# Editing an antibody Fv against a HigA antidote protein

The target is a HigA family addiction module antidote protein from Pseudomonadota.

Target sequence: MVKTHGNEFRPDYAVAPGEVLGEELEVRGMTQQELAKRTGLSPNYIVSVVQAKSSITPETALKFERTLGMPADYWLNLESEYQQALPWDYE

Starting Fv, numbered sequentially along each chain: VH: EVQLVESGGGLVQPGGSLRLSCATSGFTSNKDDMSWVRQAPGKGLVWIGEVMYYDDETNYTPSLKDQFTISRDNAKNTLYLQMNSLRAEDTAVYYCTREYYGSSRWPVNGLKYWGQGTLVTVSS VL: DIQMTQSPSSLSASVGDRVTITCRASQDIGLFLNWYQQKPGKAPKLLIYYADKLESGVPSRFSGSGSGTDFTFTISSLQPEDIATYYCQQWDYLPYTFGQGTKLEIK

Computed backbone of the complex, before any changes:
């Protein structure tokens, strides 16, 4: 996905963590509801993460590690890089 | 044709035990969780619990957890409900159901497939 | 546990009437609300999932709306075969819970 900031063009290589999560679920054949059940998180919250409407918190990252086998730091680093790539000139 | 058929219902004394079975057939995938739901005569629906397809872990309505155990045998395509320490208030029609997730990435959940139910009567 | 409160408990309506049933969740469940129809002596049938999605083969006179805590189920023009008890069910938090049901009768 490519983002544009005002009158400048910058390719956005910092993929939202939710896009990575969505792809991982597709590869595993796991639905968002199934992930919610296995993590103990609400499906409503999982949908919001996949849609990049909610951040991945440390608690959520630990639950993803236990469920998906992907380290919590992996998720937290994706979140940090995504937040850093967001436009600085938008309030 | 997709079918779920419950069996094992009947009359049981208070304090007794009973195991219900649900035979499944006609499904092209085993990647759906399965549940038990009960309905006392003239009353509403109560979700009992489920067994998850990926690891056979179970979830229950907390007030029923100590009394009921859900399991399945994938080789026989059969879901089970073990009921213990039965009381009169456990008298109900017991349905097995199959949760439907579909093939989409959307959270599409529902109890789409239901058996006909089996009646359990707890009475002296 | 999330409590699901349906209203009304029962109602009578004439063929052709618009029928509305409400369901309120004790906490925000997003769109994770299903509606079931149960005819006498039969197992429940899923009509609507994810608040407003019509299950395959369900007549278009049935619809759902709402989000969060307040949900509505509507039959736009009641037919004789719609005599049943209708249940909402939340799917956001375990344990999954049903409303108490709404018994629908024809006048």
């Amino acid at each position: 996905m490519v983002k544009t900031h005002g009158n400048e063009f910058r390719p956005d290589y910092a993929v939202a963590p939710g896009e990575v999560l969505g792809e991982e679920l597709e590869v595993r054949g796991m639905t968002q509801q199934e992930l919610a059940k296995r993590t103990g998180l609400s499906p409503n919250y999982i949908v919001s993460v996949v849609q990049a409407k909610s951040s991945i918190t440390p608690e959520t990252a630990l639950k993803f590690e236990r469920t998906l086998g992907m380290p919590a730091d992996y998720w937290l680093n994706l979140e940090s890089e995504y937040q850093q790539a967001l436009p600085w000139d938008y309030e | 044709e997709v079918q779920l058929v419950e069996s094992g219902g009947g009359l049981v004394q208070p304090g007794g035990s009973l195991r219900l079975s649900c035979a499944t057939s006609g499904f092209t995938s085993n990647k759906d969780d399965m549940s038990w739901v009960r309905q006392a005569p003239g009353k509403g629906l109560v979700w009992i619990g489920e067994v998850m397809y990926y690891d056979d872990e179970t979830n229950y309505t907390p007030s029923l957890k100590d009394q009921f155990t859900i399991s399945r045998d994938n080789a026989k395509n059969t879901l089970y409900l073990q009921m213990n320490s039965l009381r009169a208030e456990d008298t109900a029609v017991y349905y097995c159901t199959r949760e439907y997730y579909g093939s989409s990435r959307w959270p599409v959940n529902g109890l789409k497939y239901w058996g006909q139910g089996t009646l359990v009567t707890v009475s002296s | 546990d999330i409590q699901m409160t349906q209203s009304p408990s029962s109602l009578s309506a004439s063929v052709g009437d618009r029928v509305t049933i409400t369901c309120r969740a004790s906490q925000d469940i997003g769109l994770f609300l299903n509606w079931y129809q149960q005819k006498p002596g039969k197992a429940p049938k899923l009509l609507i999932y994810y608040a407003d999605k019509l299950e395959s083969g369900v007549p278009s006179r049935f619809s759902g709306s709402g989000s969060g805590t307040d949900f509505t189920f509507t039959i736009s023009s009641l037919q004789p075969e719609d005599i049943a008890t209708y249940y909402c069910q939340q799917w956001d938090y375990l344990p999954y819970t049903f409303g108490q049901g709404t018994k629908l009768e024809i006048k």

All structures and binding changes here come from a model's predictions, and none has been measured.

## VH D33L/W106L and VL D92N

VH Asp33 in CDR-H1 forms a salt bridge with target Lys37, and VH Trp106 in CDR-H3 grazes target Gln51. VL Asp92 in CDR-L3 rests against target Asn44 and hydrogen bonds to its backbone.

Given these edits, the model would expect diminished binding, so the parent sequence stays. The mutant has no reliable pose. Leucine cannot balance the lysine's charge, which makes D33L a plausible culprit, though the edits cannot be separated.

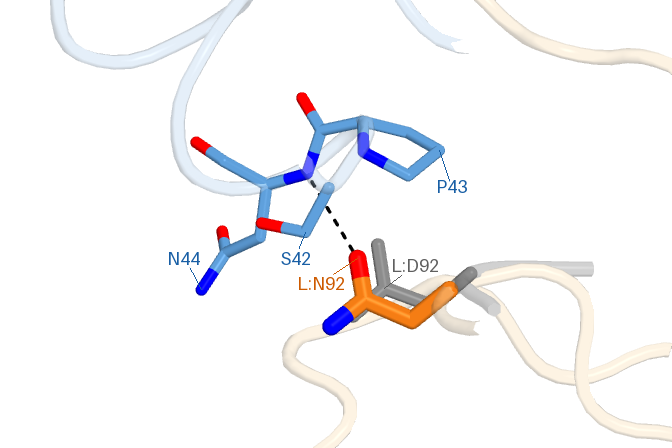
VL D92N beside target Ser42, Pro43 and Asn44, with the old side chain gray, the new one orange and the target's residues blue. Only one of the repeated predictions is pictured each time, with dashes for its possible hydrogen bonds; some don't hold up in repeat predictions, and the text doesn't count them.

## VL L94Y

VL Leu94 in CDR-L3 has no consistent contact with the target. L94Y seems to leave affinity about intact, and it is not kept. The tyrosine only brushes target Lys37, so the position appears to have room for a ring but little to offer it.

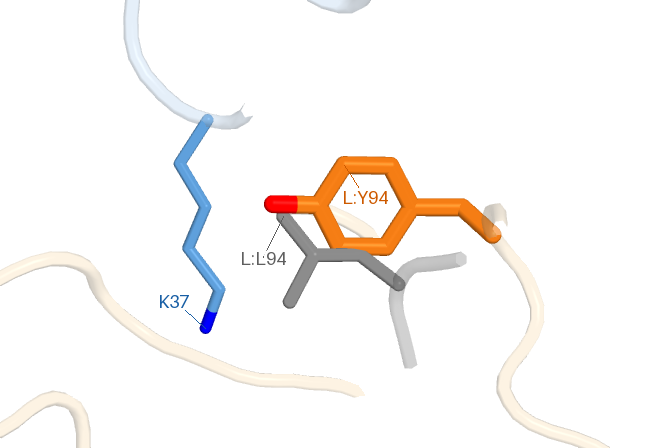
VL L94Y with target Lys37.

## VH Y53K/N109V and VL F32S

VH Tyr53 in CDR-H2 leans on target Glu34 and hydrogen bonds to it, while VH Asn109 in CDR-H3 touches target Gln33. VL Phe32 in CDR-L1 covers target Pro43, Asn44 and Val47.

This combination is expected to lower affinity sharply and is dropped. The model cannot place the mutant with confidence. Serine is too small and polar to cover a largely nonpolar patch as phenylalanine does, though either VH edit could share the blame.

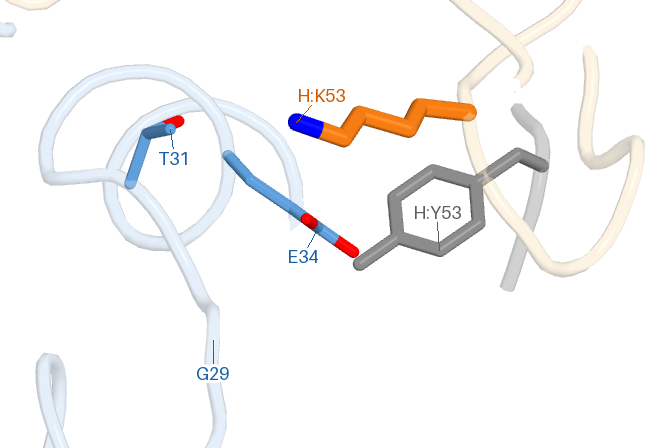
VH Y53K with target Gly29, Thr31 and Glu34.

## VH Y54F

VH Tyr54 in CDR-H2 lies against target Arg38. Following Y54F, predicted binding is enhanced, and the mutant becomes the parent sequence.

Phe54 contacts target Glu34 and Lys37 as well as Arg38. These helix residues have charged tips on nonpolar stems, and a ring without its hydroxyl may settle more easily among the stems.

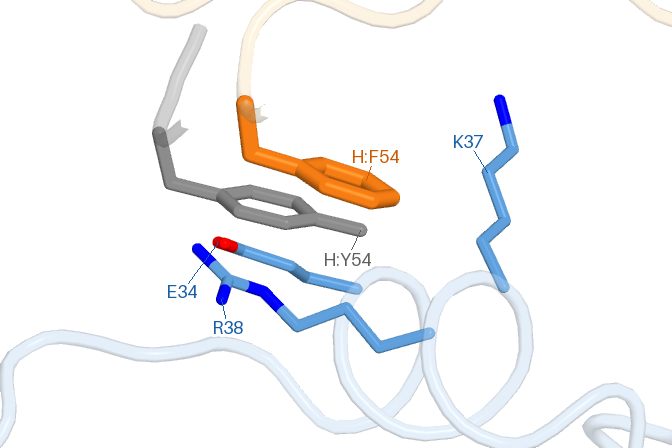
VH Y54F with target Glu34, Lys37 and Arg38.

## VH Y53V/W106Y and VL Y50N

VH Tyr53 is a hydrogen-bond partner of target Glu34. VH Trp106 now skims target Gln32, and VL Tyr50 in CDR-L2 just reaches target Val47.

When these edits enter the parent sequence, modelled binding improves, and all three carry forward. Val53 and Asn50 make no lasting contact, but Tyr106 sits against Val47 as VL Phe32 leaves it. VH Pro107 adds contacts with target Gln33 and Pro43, and VH Arg105 makes a backbone-to-backbone hydrogen bond with Gln32. A better-seated CDR-H3 may outweigh the lost bond to Glu34.

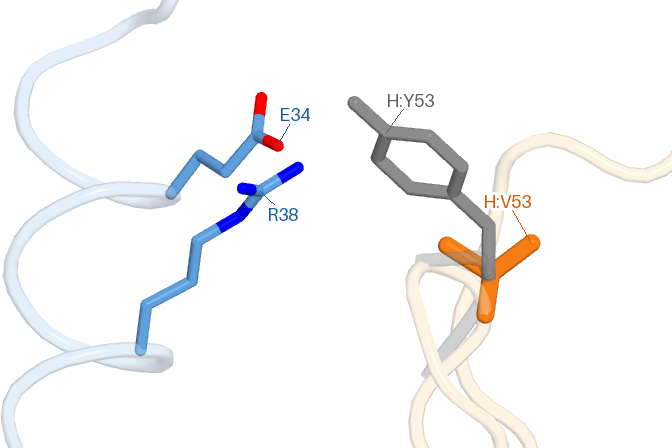
VH Y53V with target Glu34 and Arg38.

## VH F54M/V108I/N109D

VH Phe54 rests on target Arg38, while Val108 and Asn109 in CDR-H3 lightly touch target Gln33. These substitutions greatly reduce predicted affinity and are discarded.

Met54 reaches target Glu34 and Arg38, Ile108 still only grazes Gln33, and Asp109 hydrogen bonds to it. VH Asp55 even gains a salt bridge with Arg38. However, VH Arg105 loses its backbone bond to target Gln32 and a salt bridge it had with target Glu26. The new contacts may come at the price of a shifted CDR-H3.

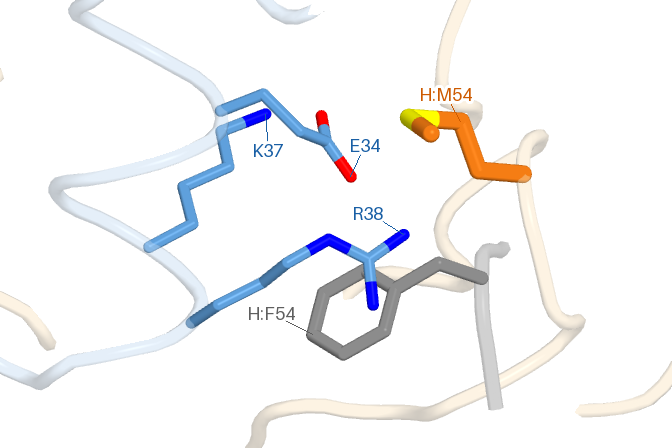
VH F54M with target Glu34, Lys37 and Arg38.

## VH M52N/G102Y/V108G

VH Met52 in CDR-H2 lies against target Lys37. In CDR-H3, Gly102 and Val108 brush target Thr31 and Gln33, respectively.

The model would expect this mutant to bind less well, so the parent sequence stands. Asn52 hardly reaches the lysine, Tyr102 finds no stable partner, and Gly108 stays marginal. VH Arg105 again lets go of target Glu26 and Gln32. Poorer cover for the lysine's stem could contribute, as could moving a glycine within the loop.

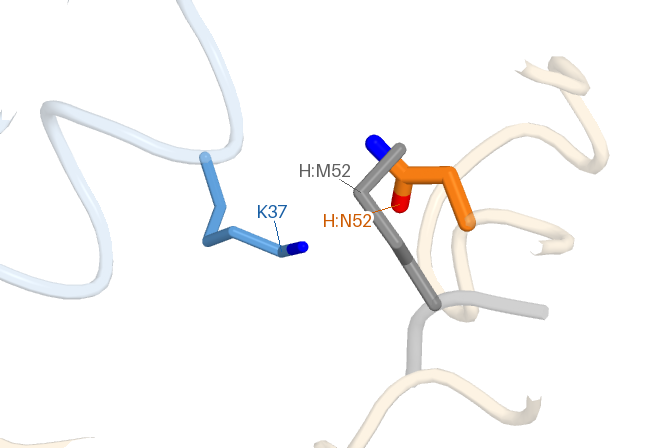
VH M52N with target Lys37.

## VH S103R/P107H and VL G30F

In CDR-H3, VH Ser103 grazes target Thr31, and Pro107 nestles among target Gln32, Gln33, Pro43 and Val47. VL Gly30 in CDR-L1 just meets target Asn44.

These edits seem to diminish affinity severely and are left behind. No dependable pose emerges. All three add bulk, and P107H is a natural suspect because it replaces a compact, rigid residue in a closely surrounded spot.

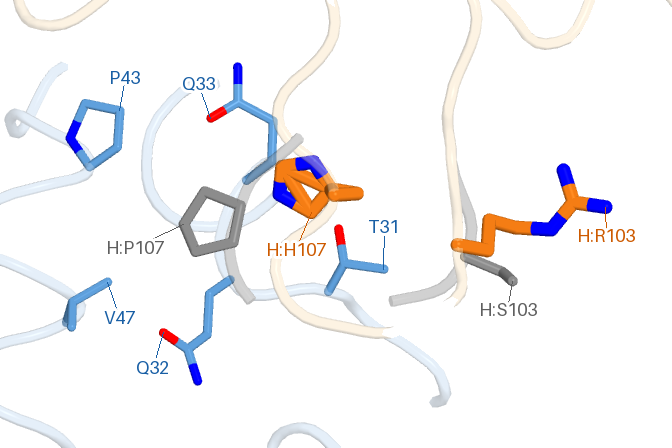
VH P107H/S103R with target Thr31, Gln32, Gln33, Pro43 and Val47, the mutant laid onto the parent sequence's pose.

## VH Y101V and VL Y93R/Y96L

VH Tyr101 in CDR-H3 lies across target Gln33 and Lys37. In CDR-L3, VL Tyr93 touches target Ser42 and Tyr96 hydrogen bonds to Lys37.

This set is expected to lower affinity and is not adopted. Arg93 keeps the Ser42 contact, but Val101 and Leu96 lose their hold on the target, probably for lack of reach and, at 96, a hydroxyl. The backbone bond from VH Arg105 to target Gln32 also disappears, and VL Asp92 loosens its grip on Ser42 and Asn44.

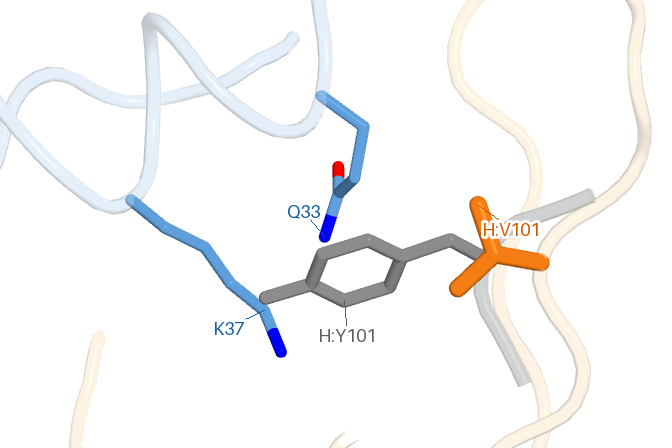
VH Y101V with target Gln33 and Lys37.

## VH Y100V/R105P and VL D92N

In CDR-H3, VH Tyr100 makes no regular target contact, while Arg105 pairs with target Glu26 and bonds to the backbone of Gln32. VL Asp92 hydrogen bonds to target Ser42 and the backbone of Asn44.

Following these edits, computed binding is enhanced, and this mutant becomes the parent sequence. Val100 remains out of contact, Pro105 keeps only the Gln32 bond, and Asn92 only the Asn44 bond. A shorter contact list does not explain the gain, although proline might stiffen the loop in a useful shape. D92N was also in the first mutant, so it evidently can be tolerated in different company.

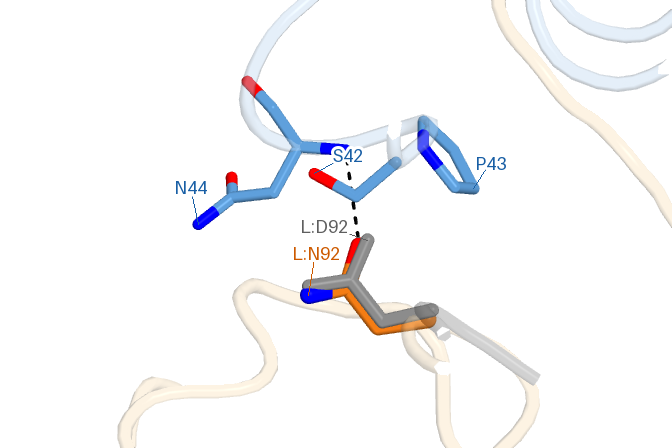
VL D92N with target Ser42, Pro43 and Asn44.

## VH F54K/S104D and VL N92D

VH Phe54 contacts target Glu34 and Arg38, VH Ser104 in CDR-H3 skims target Thr31, and VL Asn92 bonds to the backbone of target Asn44.

With these edits, modelled binding declines, and the parent sequence is retained. Lys54 forms a salt bridge with Glu34 but gives up Arg38. Asp104 stays peripheral, and Asp92 keeps the backbone bond while pressing closer to Asn44. Meanwhile, target Lys37 loses contact with VH Tyr101 and its bond to VL Tyr96, which an exposed ion pair may not repay.

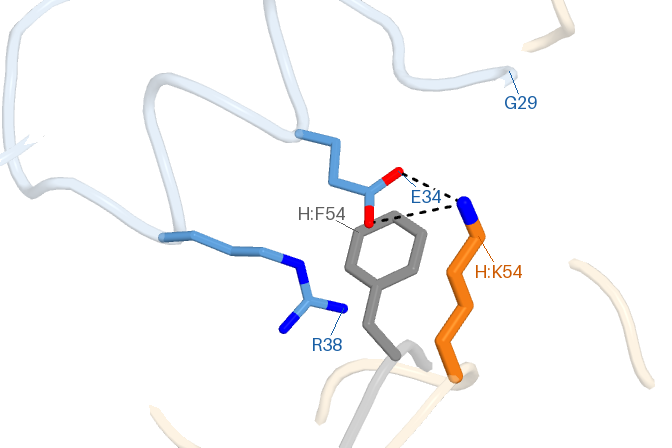
VH F54K with target Gly29, Glu34 and Arg38, the old binder laid onto the new pose.

## VL W91I

VL Trp91 in CDR-L3 spans target Gln33 and Pro43. The W91I substitution reduces predicted affinity by a wide margin and is rejected.

Ile91 scarcely reaches either residue. VH Tyr101, Pro105 and Pro107 also lose contacts, despite small gains at VL Phe32 and Tyr96. The broad indole probably both covers the target and supports CDR-H3, and isoleucine is too small for that.

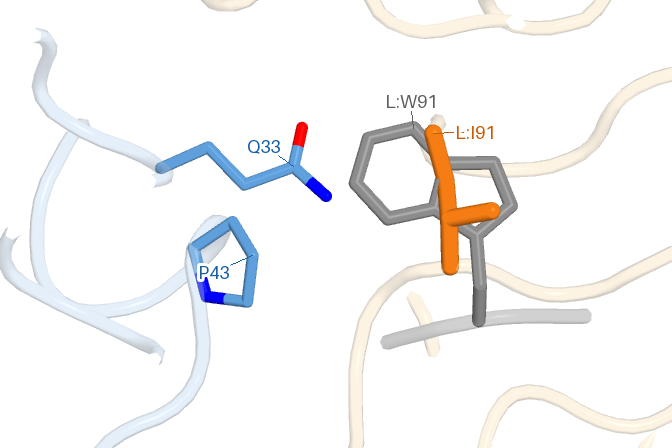
VL W91I with target Gln33 and Pro43.

## VL Y93I

VL Tyr93 rests on Ser42, in a loop of the target. Given Y93I, the model would expect roughly unaltered binding, and the parent sequence keeps its tyrosine.

Ile93 only brushes Ser42, while a salt bridge appears elsewhere, between VH Lys31 and target Glu34. The ring at 93 seems to contribute little.

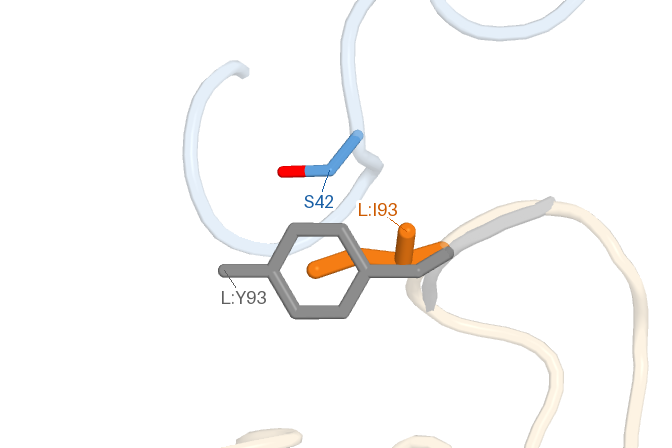
VL Y93I with target Ser42.

## VH N109F and VL N92L/Y96T

VH Asn109 grazes target Gln33. VL Asn92 and Tyr96 hydrogen bond to the backbone of target Asn44 and to Lys37, respectively.

The combination seems to diminish affinity greatly and is set aside. The model finds no convincing pose. Leucine's side chain cannot hydrogen bond, threonine is probably too short to reach the lysine, and phenylalanine may crowd Gln33. Any of these could be responsible.

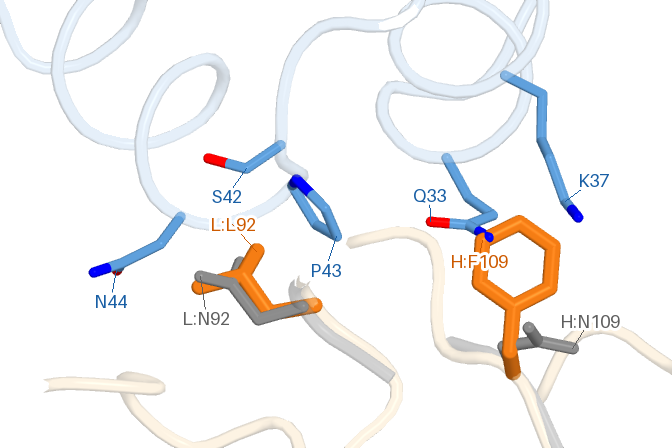
VL N92L and VH N109F with target Gln33, Lys37, Ser42, Pro43 and Asn44, the mutant laid onto the parent sequence's pose.

## VH G102D

VH Gly102 makes only glancing contact with target Thr31. G102D is expected to lower affinity, so glycine stays.

Asp102 touches Thr31 just as lightly, and the contacts offer no explanation. The loop may need glycine's backbone freedom, which would also fit the earlier mutant containing G102Y.

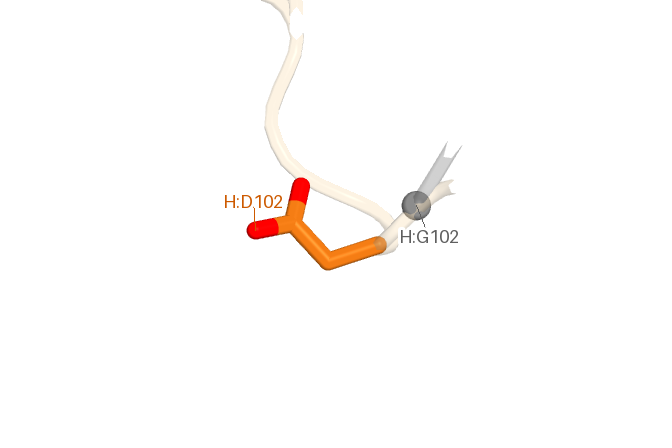
VH G102D, with no target residue close enough to be drawn.

## VH F54L/Y106P/P107G

VH Phe54 lies on target Glu34 and Arg38, and Tyr106 on target Val47. Pro107 fits among target Gln32, Gln33, Pro43 and Val47.

Following these edits, predicted binding is much reduced, and none is kept. Leu54 hardly meets Arg38, Pro106 contacts Gln32 in place of Val47, and Gly107 only skims Gln33. The backbone bond from VH Pro105 to Gln32 goes, and VH Asp33 ends up near the like-charged Glu34. Losing shape and surface in both loops probably unsettles the fit.

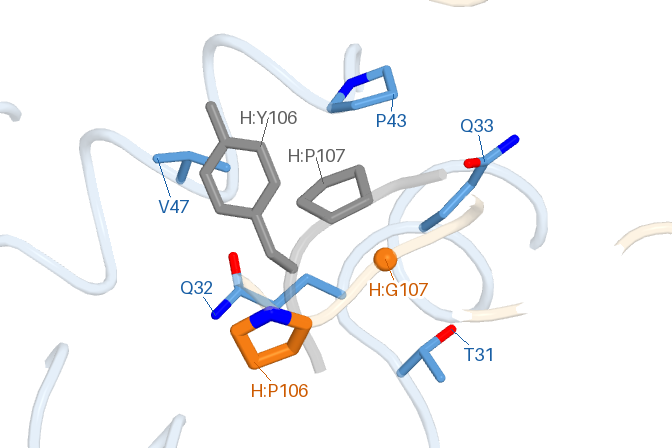
VH P107G/Y106P with target Thr31, Gln32, Gln33, Pro43 and Val47.

## VL F32D

VL Phe32 covers target Pro43 and Asn44. When F32D is introduced, modelled binding declines steeply, and the parent sequence is unchanged.

The mutant cannot be placed reliably. Aspartate removes the ring and puts a charge beside a nonpolar proline. Together with the mutant containing F32S, this suggests the position needs a large nonpolar face.

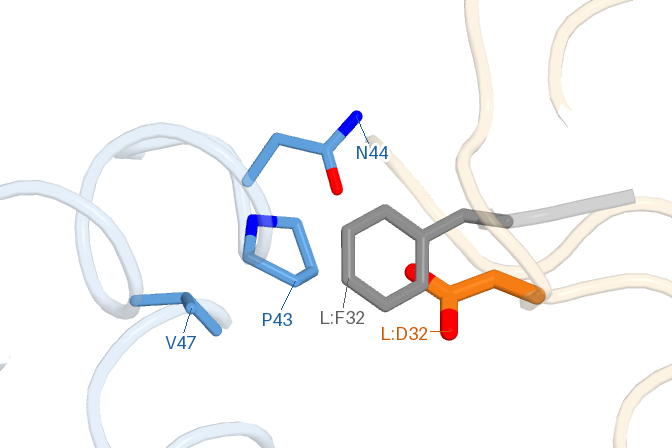
VL F32D with target Pro43, Asn44 and Val47.

## What the predictions favor

The best design carries VH Y53V/Y54F/Y100V/R105P/W106Y and VL Y50N/D92N. It is predicted to bind far better than the starting Fv, with moderate confidence in the modelled interface.

Its sequence: VH: EVQLVESGGGLVQPGGSLRLSCATSGFTSNKDDMSWVRQAPGKGLVWIGEVMVFDDETNYTPSLKDQFTISRDNAKNTLYLQMNSLRAEDTAVYYCTREVYGSSPYPVNGLKYWGQGTLVTVSS VL: DIQMTQSPSSLSASVGDRVTITCRASQDIGLFLNWYQQKPGKAPKLLIYNADKLESGVPSRFSGSGSGTDFTFTISSLQPEDIATYYCQQWNYLPYTFGQGTKLEIK

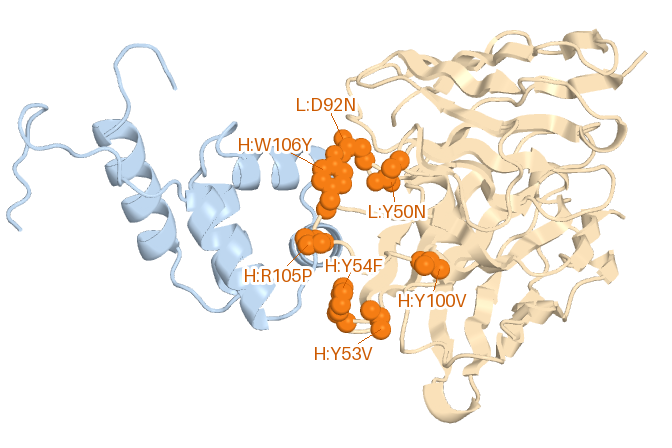
The whole final complex, with the target pale blue, the binder pale orange and side chains that differ from the start as orange spheres.

The predictions favor surrounding target Lys37. Acidic residues at VH 33, 50 and 99 meet its charge, VH Met52 and Tyr101 lie alongside it, and VL Tyr96 supplies a hydrogen bond. Nearby, target Glu34 and Arg38 suit a phenylalanine at VH 54, which outperforms tyrosine in a direct comparison.

The surface formed by target Gln33, Pro43, Asn44 and Val47 favors rings: VL Trp91 and Phe32, and VH Tyr106 and Pro107. The VL pair has the clearest support, since a single edit at either position is very costly in the model. Hydrogen bonds to the target's backbone complete the fit, from VH Pro105 to Gln32 and from VL Asn92 to Asn44.

The predictions discourage shrinking those rings, removing the partners of Lys37, or putting aspartate at VH 102. Every mutant that replaces VH Asn109 also fares much worse, though always with other edits present. VL 93 and 94 look more forgiving. An added salt bridge is no assurance of better predicted binding, particularly when CDR-H3 loses contacts along the way.